Scientist: The target is a bacterial phycobilisome protein, with this sequence: MHTLNHKLEKSILEADGRYLGAQELSQLEHYARSYAVRLQTYQQLRDNSDKFVLQALRKLAQSYPELIQQHGQRCKYDMTEVLRYVALSILRDDEIFFKEQIMSWLDTILLAHKRTAHCVLAYRYLQEAIATVLSNDALAMTRPYFDLITQSLEAHV

The starting minibinder is: MSEEELKKLEAIMSGDPSSKKFSKKEIAYYAKKMSKEMLKALEKYKNSGSEKAMERFLYLKKIALSP

Predicted starting complex, target first:
């Protein structure tokens, strides 16, 4: 199921005249109140994604240089795509969108690489790189998505 | 929020590199105005049940989701 806000918007336009419940209104209020920080966060992640990913991979290469020599380009591609979905999901305020867009793709990546511990470390280094640029409010918005990534990676061990 | 300001926000959301360059201050300014306008429409809806207020909210949200 996509974002509740998306489904709710469609229901309002189609059903006409139904008054929204307290939970529905609370979700719309959260969306509106957080929008400025979410847009800023999205743009910072979009605009700096290559730098963040390369910084994370450079740090990983300090401990695992052969991993980066053999798989570095694939790692760069995968992490850049994952970060793009994190950024989009923050802008949309939509964790369900993230799950639907990325989780099956992460499963495919994990099966191909079979290096779960190194992947977890790579995404932790990516979080560290992002933290050097993003404000605390922006960084907090990324945390649920990175938690979901690492939890999914650990579930496939 | 003026029509011109909404067009500027739409341009920011589209990410069209050929159209305009916006400073960090300008982006933050328009994003905060969008947030206030959405909350204002939602408060009007909560107070009166105005369907026009909800339509306004959904219109603003559609612009906010443009990318």
């Amino acid at each position: 199921m996509h974002t509740l806000n998306h489904k709710l918007e469609k229901s309002i336009l189609e059903a006409d005249g139904r008054y929204l419940g307290a939970q529905e209104l609370s979700q719309l209020e959260h969306y509106a109140r957080s929008y400025a920080v979410r847009l800023q966060t999205y743009q910072q992640l979009r605009d700096n994604s290559d730098k963040f990913v390369l910084q994370a991979l450079r740090k990983l290469a300090q401990s695992y240089p052969e991993l980066i020599q053999q798989h570095g380009q694939r790692c760069k591609y995968d992490m850049t795509e994952v970060l793009r979905y994190v950024a989009l999901s923050i802008l949309r305020d939509d964790e369900i969108f993230f799950k639907e867009q990325i989780m099956s793709w992460l499963d495919t990546i994990l099966l191909a690489h079979k290096r779960t511990a190194h992947c977890v470390l790579a995404y932790r280094y990516l979080q560290e790189a992002i933290a050097t640029v993003l404000s605390n409010d922006a960084l907090a918005m990324t945390r649920p998505y990175f938690d979901l990534i690492t939890q999914s990676l650990e579930a496939h061990v | 929020m003026s029509e011109e300001e909404l067009k500027k926000l739409e341009a920011i959301m589209s990410g069209d590199p050929s159209s305009k360059k916006f400073s960090k201050k300008e982006i933050a300014y328009y994003a905060k105005k969008m947030s206030k306008e959405m909350l204002k429409a939602l408060e009007k809806y909560k107070n009166s049940g105005s369907e026009k207020a909800m339509e306004r909210f959904l219109y603003l949200k559609k612009i906010a989701l443009s990318p």

Colleague: The structures and binding effects here are all model predictions, not experimental findings.

Scientist: Binder K46, in helix 3, touches target L25, salt-bridges E29 and makes a backbone hydrogen bond to Y19. How does K46G compare with the start?

Colleague: Its predicted affinity falls far short, so K46 stays. No reliable pose emerges. Glycine probably costs both the side-chain contacts and some helix stability.

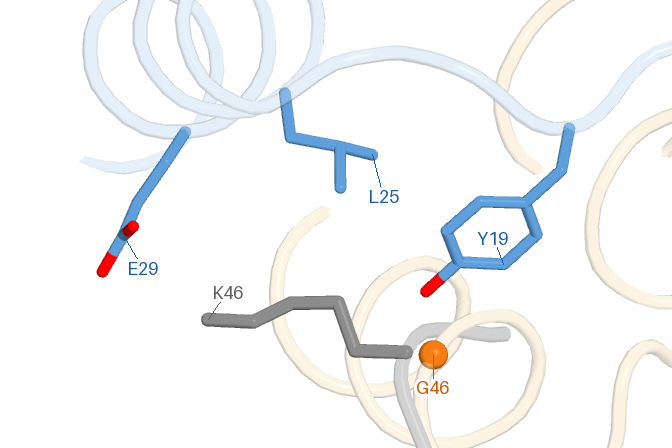
K46G overlaid on the earlier pose, with the old side chain gray, the new residue orange and target Y19, L25 and E29 blue. Dashes in these pictures mark polar contacts in a single prediction; a bond that most other predictions lack is treated as absent in the text.

Scientist: Binder M13, in helix 1, touches target L39 and L91, and terminal P67 touches L91. How does binding shift with M13V+P67Y?

Colleague: Upward in the prediction, making this the best design so far. V13 makes backbone hydrogen bonds to target Y42 and R46, and binder I12 adds one to R46. Y67 only grazes target R92. A smaller residue at 13 may let the backbone approach, but neither edit is tested alone.

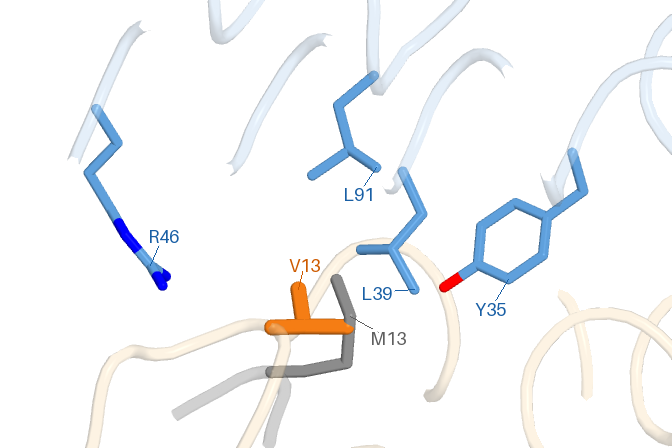
M13V with target Y35, L39, R46 and L91.

Scientist: Binder L65, in helix 4, now rests against target Y31, L91 and R92. Does L65E strengthen or weaken the complex?

Colleague: It is predicted to strengthen it, so M13V+L65E+P67Y becomes the best design so far. E65 keeps target L91 and R92. Its charge may suit R92 enough to offset the nearby acidic E9.

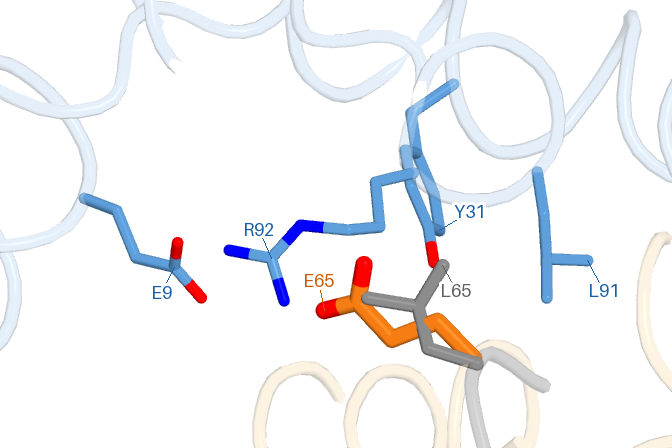
L65E with target E9, Y31, L91 and R92.

Scientist: Binder V13 has those backbone bonds to target Y42 and R46. How does V13Y compare?

Colleague: It falls short in predicted affinity and is dropped. Y13 hydrogen-bonds to target Y35 and touches L39, but the backbone bonds from binder 12 and 13 disappear, perhaps because the ring holds helix 1 away.

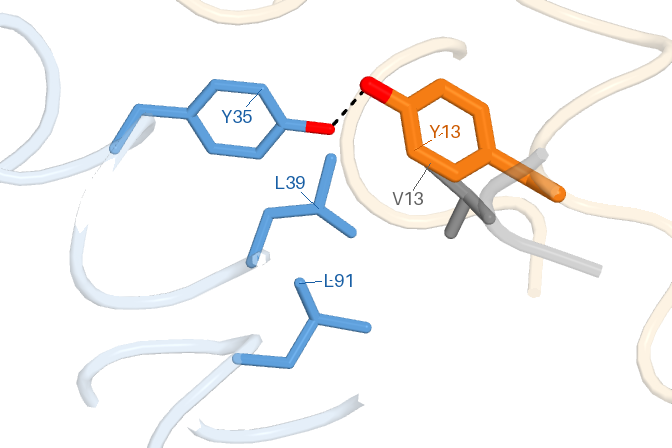
V13Y with target Y35, L39 and L91.

Scientist: V13W+E65V changes that same valine and the glutamate lying against target L91 and R92. Which way does binding move?

Colleague: Sharply downward in the model, so neither is kept. W13 touches target L91 and retains the Y42 bond, but loses R46. V65 preserves the packing without the charge. Bulk, lost charge or both could be responsible.

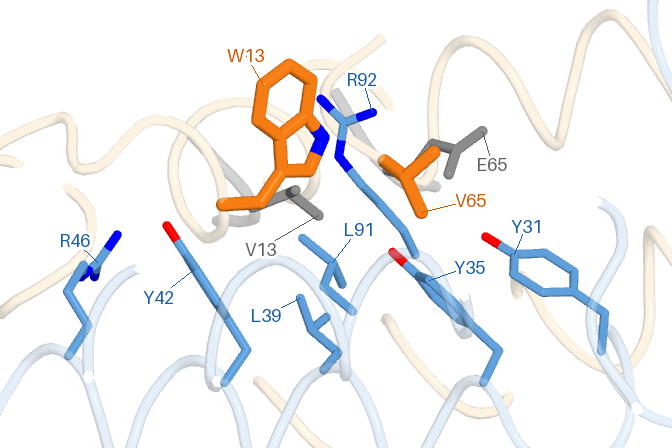
V13W+E65V with target Y42, R46, L91 and R92.

Scientist: Binder L39, in helix 3, contacts target A32 and R33. Does L39F strengthen or weaken the complex?

Colleague: Neither, by prediction, so leucine stays. The ring keeps both contacts and reaches target E29, suggesting spare room that offers little reward.

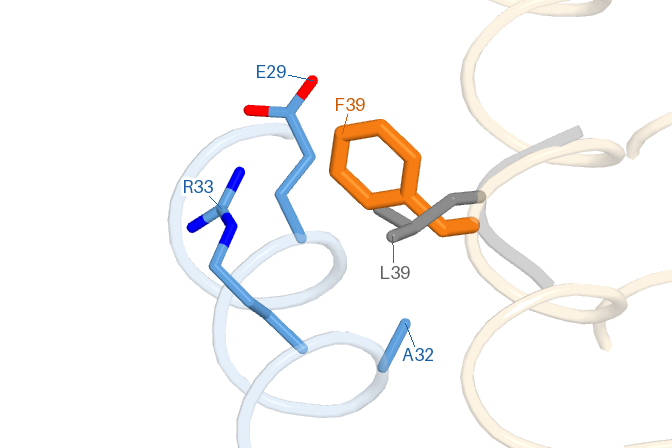
L39F with target E29, A32 and R33.

Scientist: Binder I12 has a backbone bond to target R46, which loop residue G15 just brushes. How does I12P+G15H compare?

Colleague: It is predicted to fall short and is set aside. Neither new residue holds a steady contact, the pose shifts, and binder V13 loses its backbone bonds too. Proline may distort helix 1, though histidine could contribute.

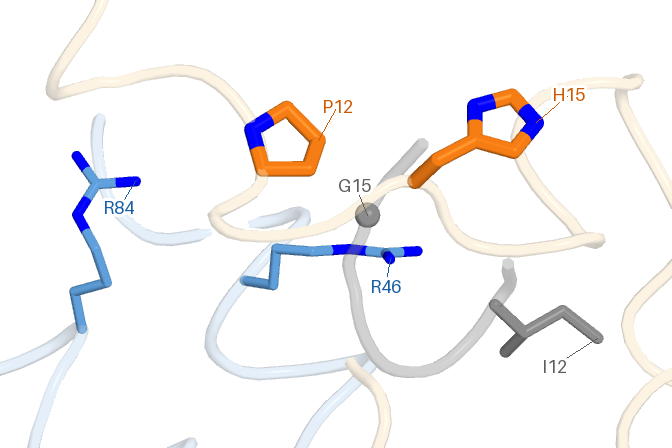
I12P+G15H with target R46 and R84, the old binder overlaid on the new pose.

Scientist: In binder helix 4, E55 has no lasting contact, while E65 meets target L91 and R92 near E9. Does E55K+E65D shift binding?

Colleague: No real shift is predicted, and neither is adopted. K55 also makes no lasting contact. D65 keeps the packing and hydrogen-bonds to target Y31, so either acid seems acceptable.

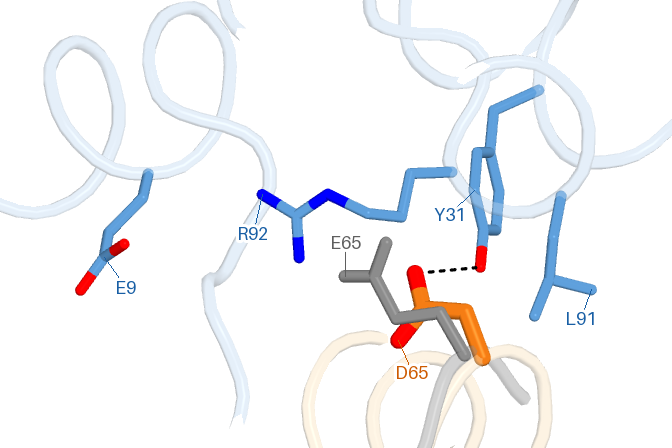
E65D with target E9, Y31, L91 and R92.

Scientist: Binder L42, in helix 3, sits against target L28 and E29. Does L42F tighten or loosen the complex?

Colleague: Neither in the model, so L42 remains. F42 adds target L25, but binder K46 loses that contact and its salt bridge. Gain and loss may cancel.

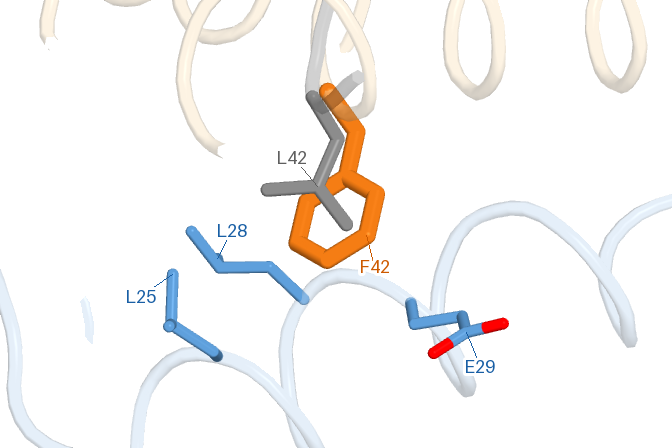
L42F with target L25, L28 and E29.

Scientist: Binder L9, in helix 1, skims target Y35 and L39, and F57, in helix 4, touches target L28. How does L9F+F57Y compare?

Colleague: Its predicted affinity closely matches the best design so far, which stands. F9 settles against target Y35 and L39, and Y57 hydrogen-bonds to the L28 backbone. Lost packing at binder I27 and A31 may offset this.

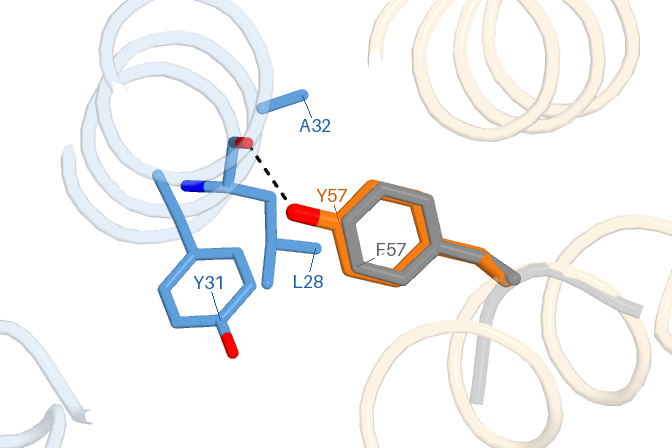
F57Y with target L28, Y31 and A32.

Scientist: Binder L58, in helix 4, leans on target I12. Does binding move with L58M?

Colleague: Not appreciably in the prediction, so L58 stays. Methionine keeps target I12 and reaches E9, apparently doing the same hydrophobic job.

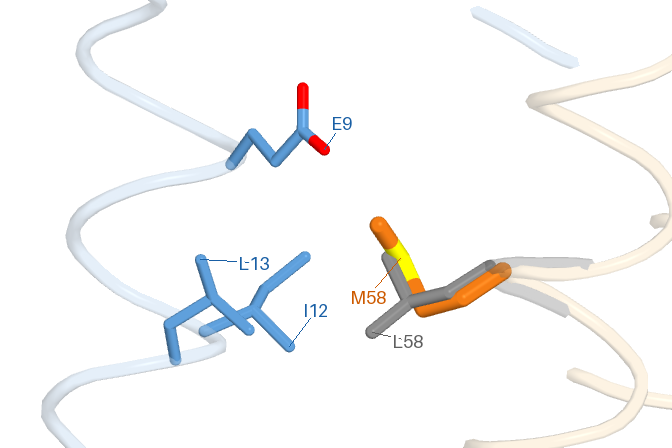
L58M with target E9, I12 and L13.

Scientist: In binder helix 3, I27 touches target Q43, while Y45 contacts target Y19, L20 and L25 and hydrogen-bonds to the L20 backbone. Does I27K+Y45F strengthen or weaken the complex?

Colleague: Neither, as computed, and the pair is not kept. K27 hardly reaches target Q43. F45 still touches L20 and L25, but the hydrogen bonds to that target loop go. New contacts from binder Y67 to target L91 and R92 may compensate.

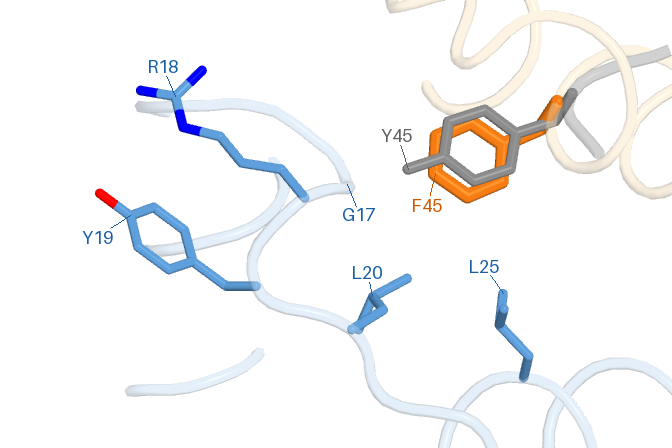
Y45F with target Y19, L20 and L25.

Scientist: In the best design so far, binder Y67 rests on target L88. How does Y67R compare?

Colleague: The predicted affinities match closely, so Y67 stays. R67 finds no steady partner, suggesting that this terminal contact matters little.

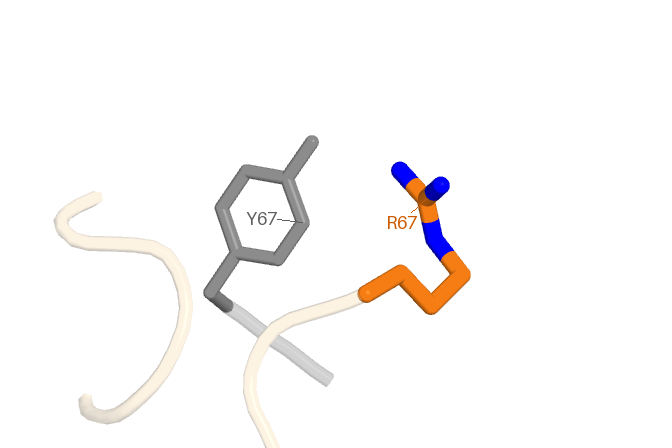
Y67R, with the old binder overlaid on the new pose and no target residue near enough to draw.

Scientist: Binder Y45 lies against the target's Y19 and L20 loop, and A64, in helix 4, touches target Y35 and makes a backbone bond to it. How does Y45V+A64I shift binding?

Colleague: Steeply downward by prediction, so both are dropped. The mutant cannot be placed reliably. Valine may be too short for the loop, or isoleucine may crowd target Y35.

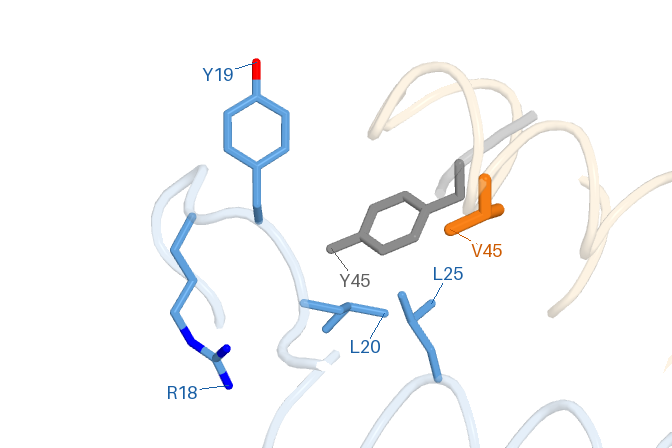
Y45V with target R18, Y19, L20 and L25.

Scientist: Y45F+E65F alters the same loop contact and the acid beside target L91 and R92. Is the complex stronger or weaker?

Colleague: Much weaker in the model, and neither carries forward. F45 touches target G17 and L25, and F65 only R92. Since Y45F was tolerated alongside I27K, suspicion falls on losing the acid, though the combination could matter.

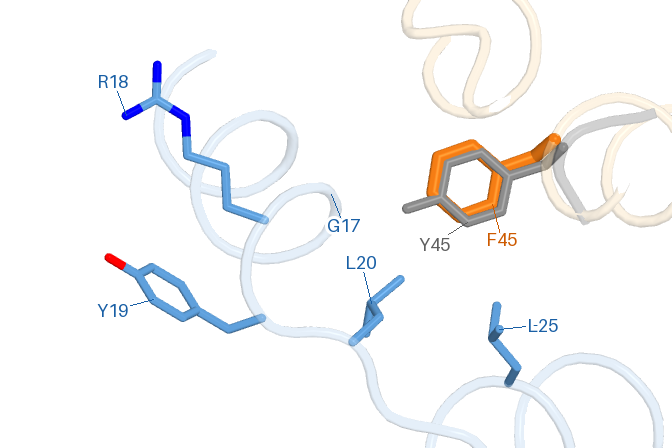
Y45F with target G17, Y19, L20 and L25.

Scientist: In binder helix 4, E51 grazes target G17, and A64 has its packing and backbone bond with target Y35. How does E51D+A64R compare?

Colleague: Its predicted affinity falls short, so it is discarded. D51 has no stable contact. R64 still touches target Y35 but loses the bond, which may need a small residue. Neither edit is isolated, however.

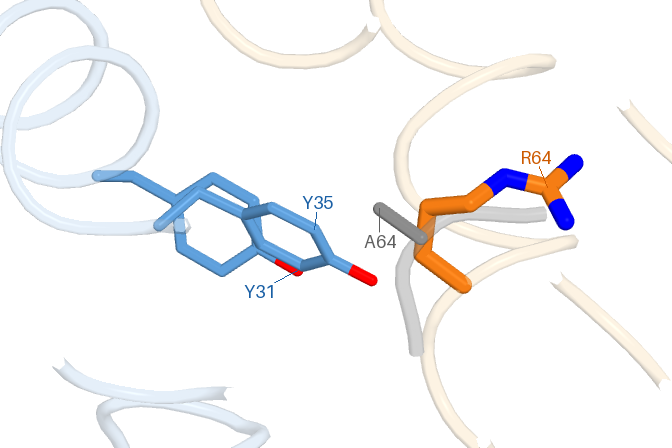
A64R with target Y31 and Y35.

Scientist: Binder M38, in helix 3, nestles against target Y31, A32 and Y35. Does M38W shift binding?

Colleague: Predicted binding holds level, so M38 stays. Tryptophan meets the same residues, suggesting that this patch accepts a larger hydrophobic group without needing one.

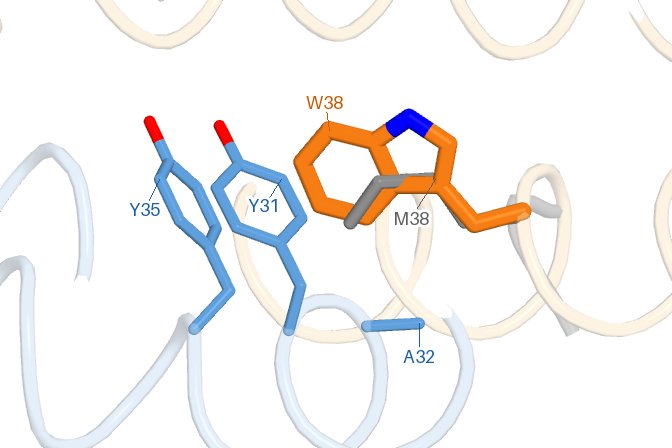
M38W with target Y31, A32 and Y35.

Scientist: Binder K61, in helix 4, salt-bridges target E9 and touches Y31. Does K61F strengthen or weaken the complex?

Colleague: It is predicted to do neither, and K61 remains. The ring lies against target N5, E9 and Y31, perhaps making up for the salt bridge with packing.

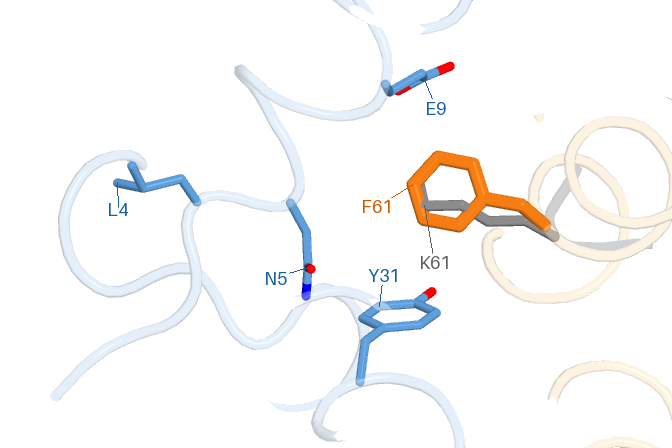
K61F with target L4, N5, E9 and Y31.

Scientist: Binder Y45 contacts target Y19, L20 and L25, and Y67 contacts target L88. How does Y45F+Y67V compare?

Colleague: It closely matches in predicted affinity and is not adopted. F45 keeps target L20 and L25 without the loop hydrogen bonds, and V67 touches target Y42 and L88. The ring at 45 may matter more than its hydroxyl.

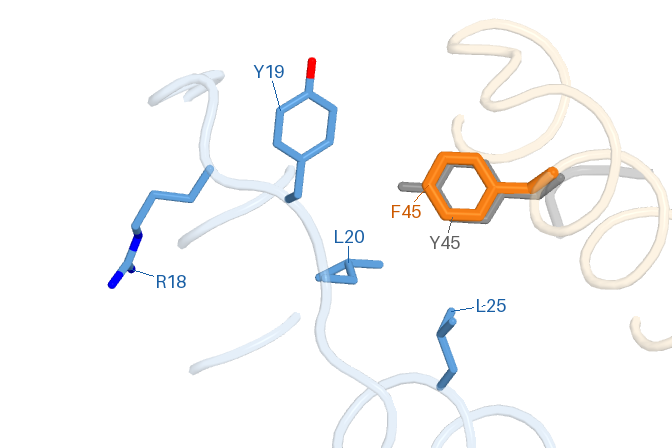
Y45F with target R18, Y19, L20 and L25.

Scientist: Which design is best overall?

Colleague: M13V+L65E+P67Y, predicted to bind far better than the start: MSEEELKKLEAIVSGDPSSKKFSKKEIAYYAKKMSKEMLKALEKYKNSGSEKAMERFLYLKKIAESY

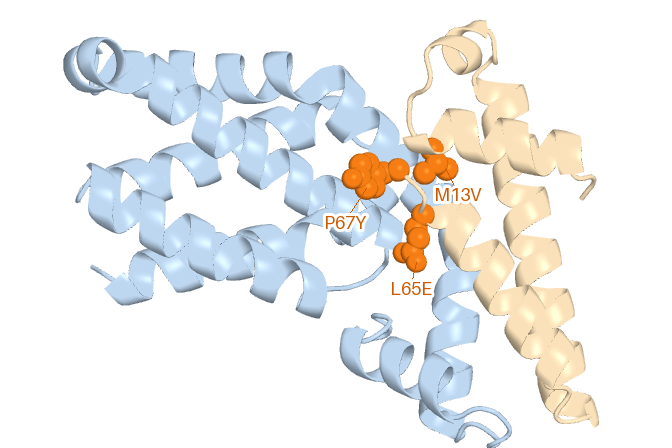
The final complex, with the target pale blue, the binder pale orange and side chains differing from the start as orange spheres.

Scientist: What does this target want from a binder?

Colleague: The predictions favor a hydrophobic face on helix 3, with M38, L39 and L42 along the target helix from L28 to Y35. Enlarging these brings no clear gain. Beside the target's Y19 loop, they favor lysine at binder 46 and an aromatic ring at 45.

Position 13 does best with compact valine, with the backbone at 12 and 13 bonding to target R46 and, from 13, Y42. In helix 4, the favored design has hydrophobic residues facing target I12 and L28, a small residue at 64 and an acid at 65 near target R92. Binder 61 and 67 are more forgiving.

The predictions argue against glycine at 46 and large aromatics at 13. Less certainly, because these edits come in pairs, they also disfavor proline at 12, valine at 45, bulk at 64 and hydrophobic replacements for the acid at 65.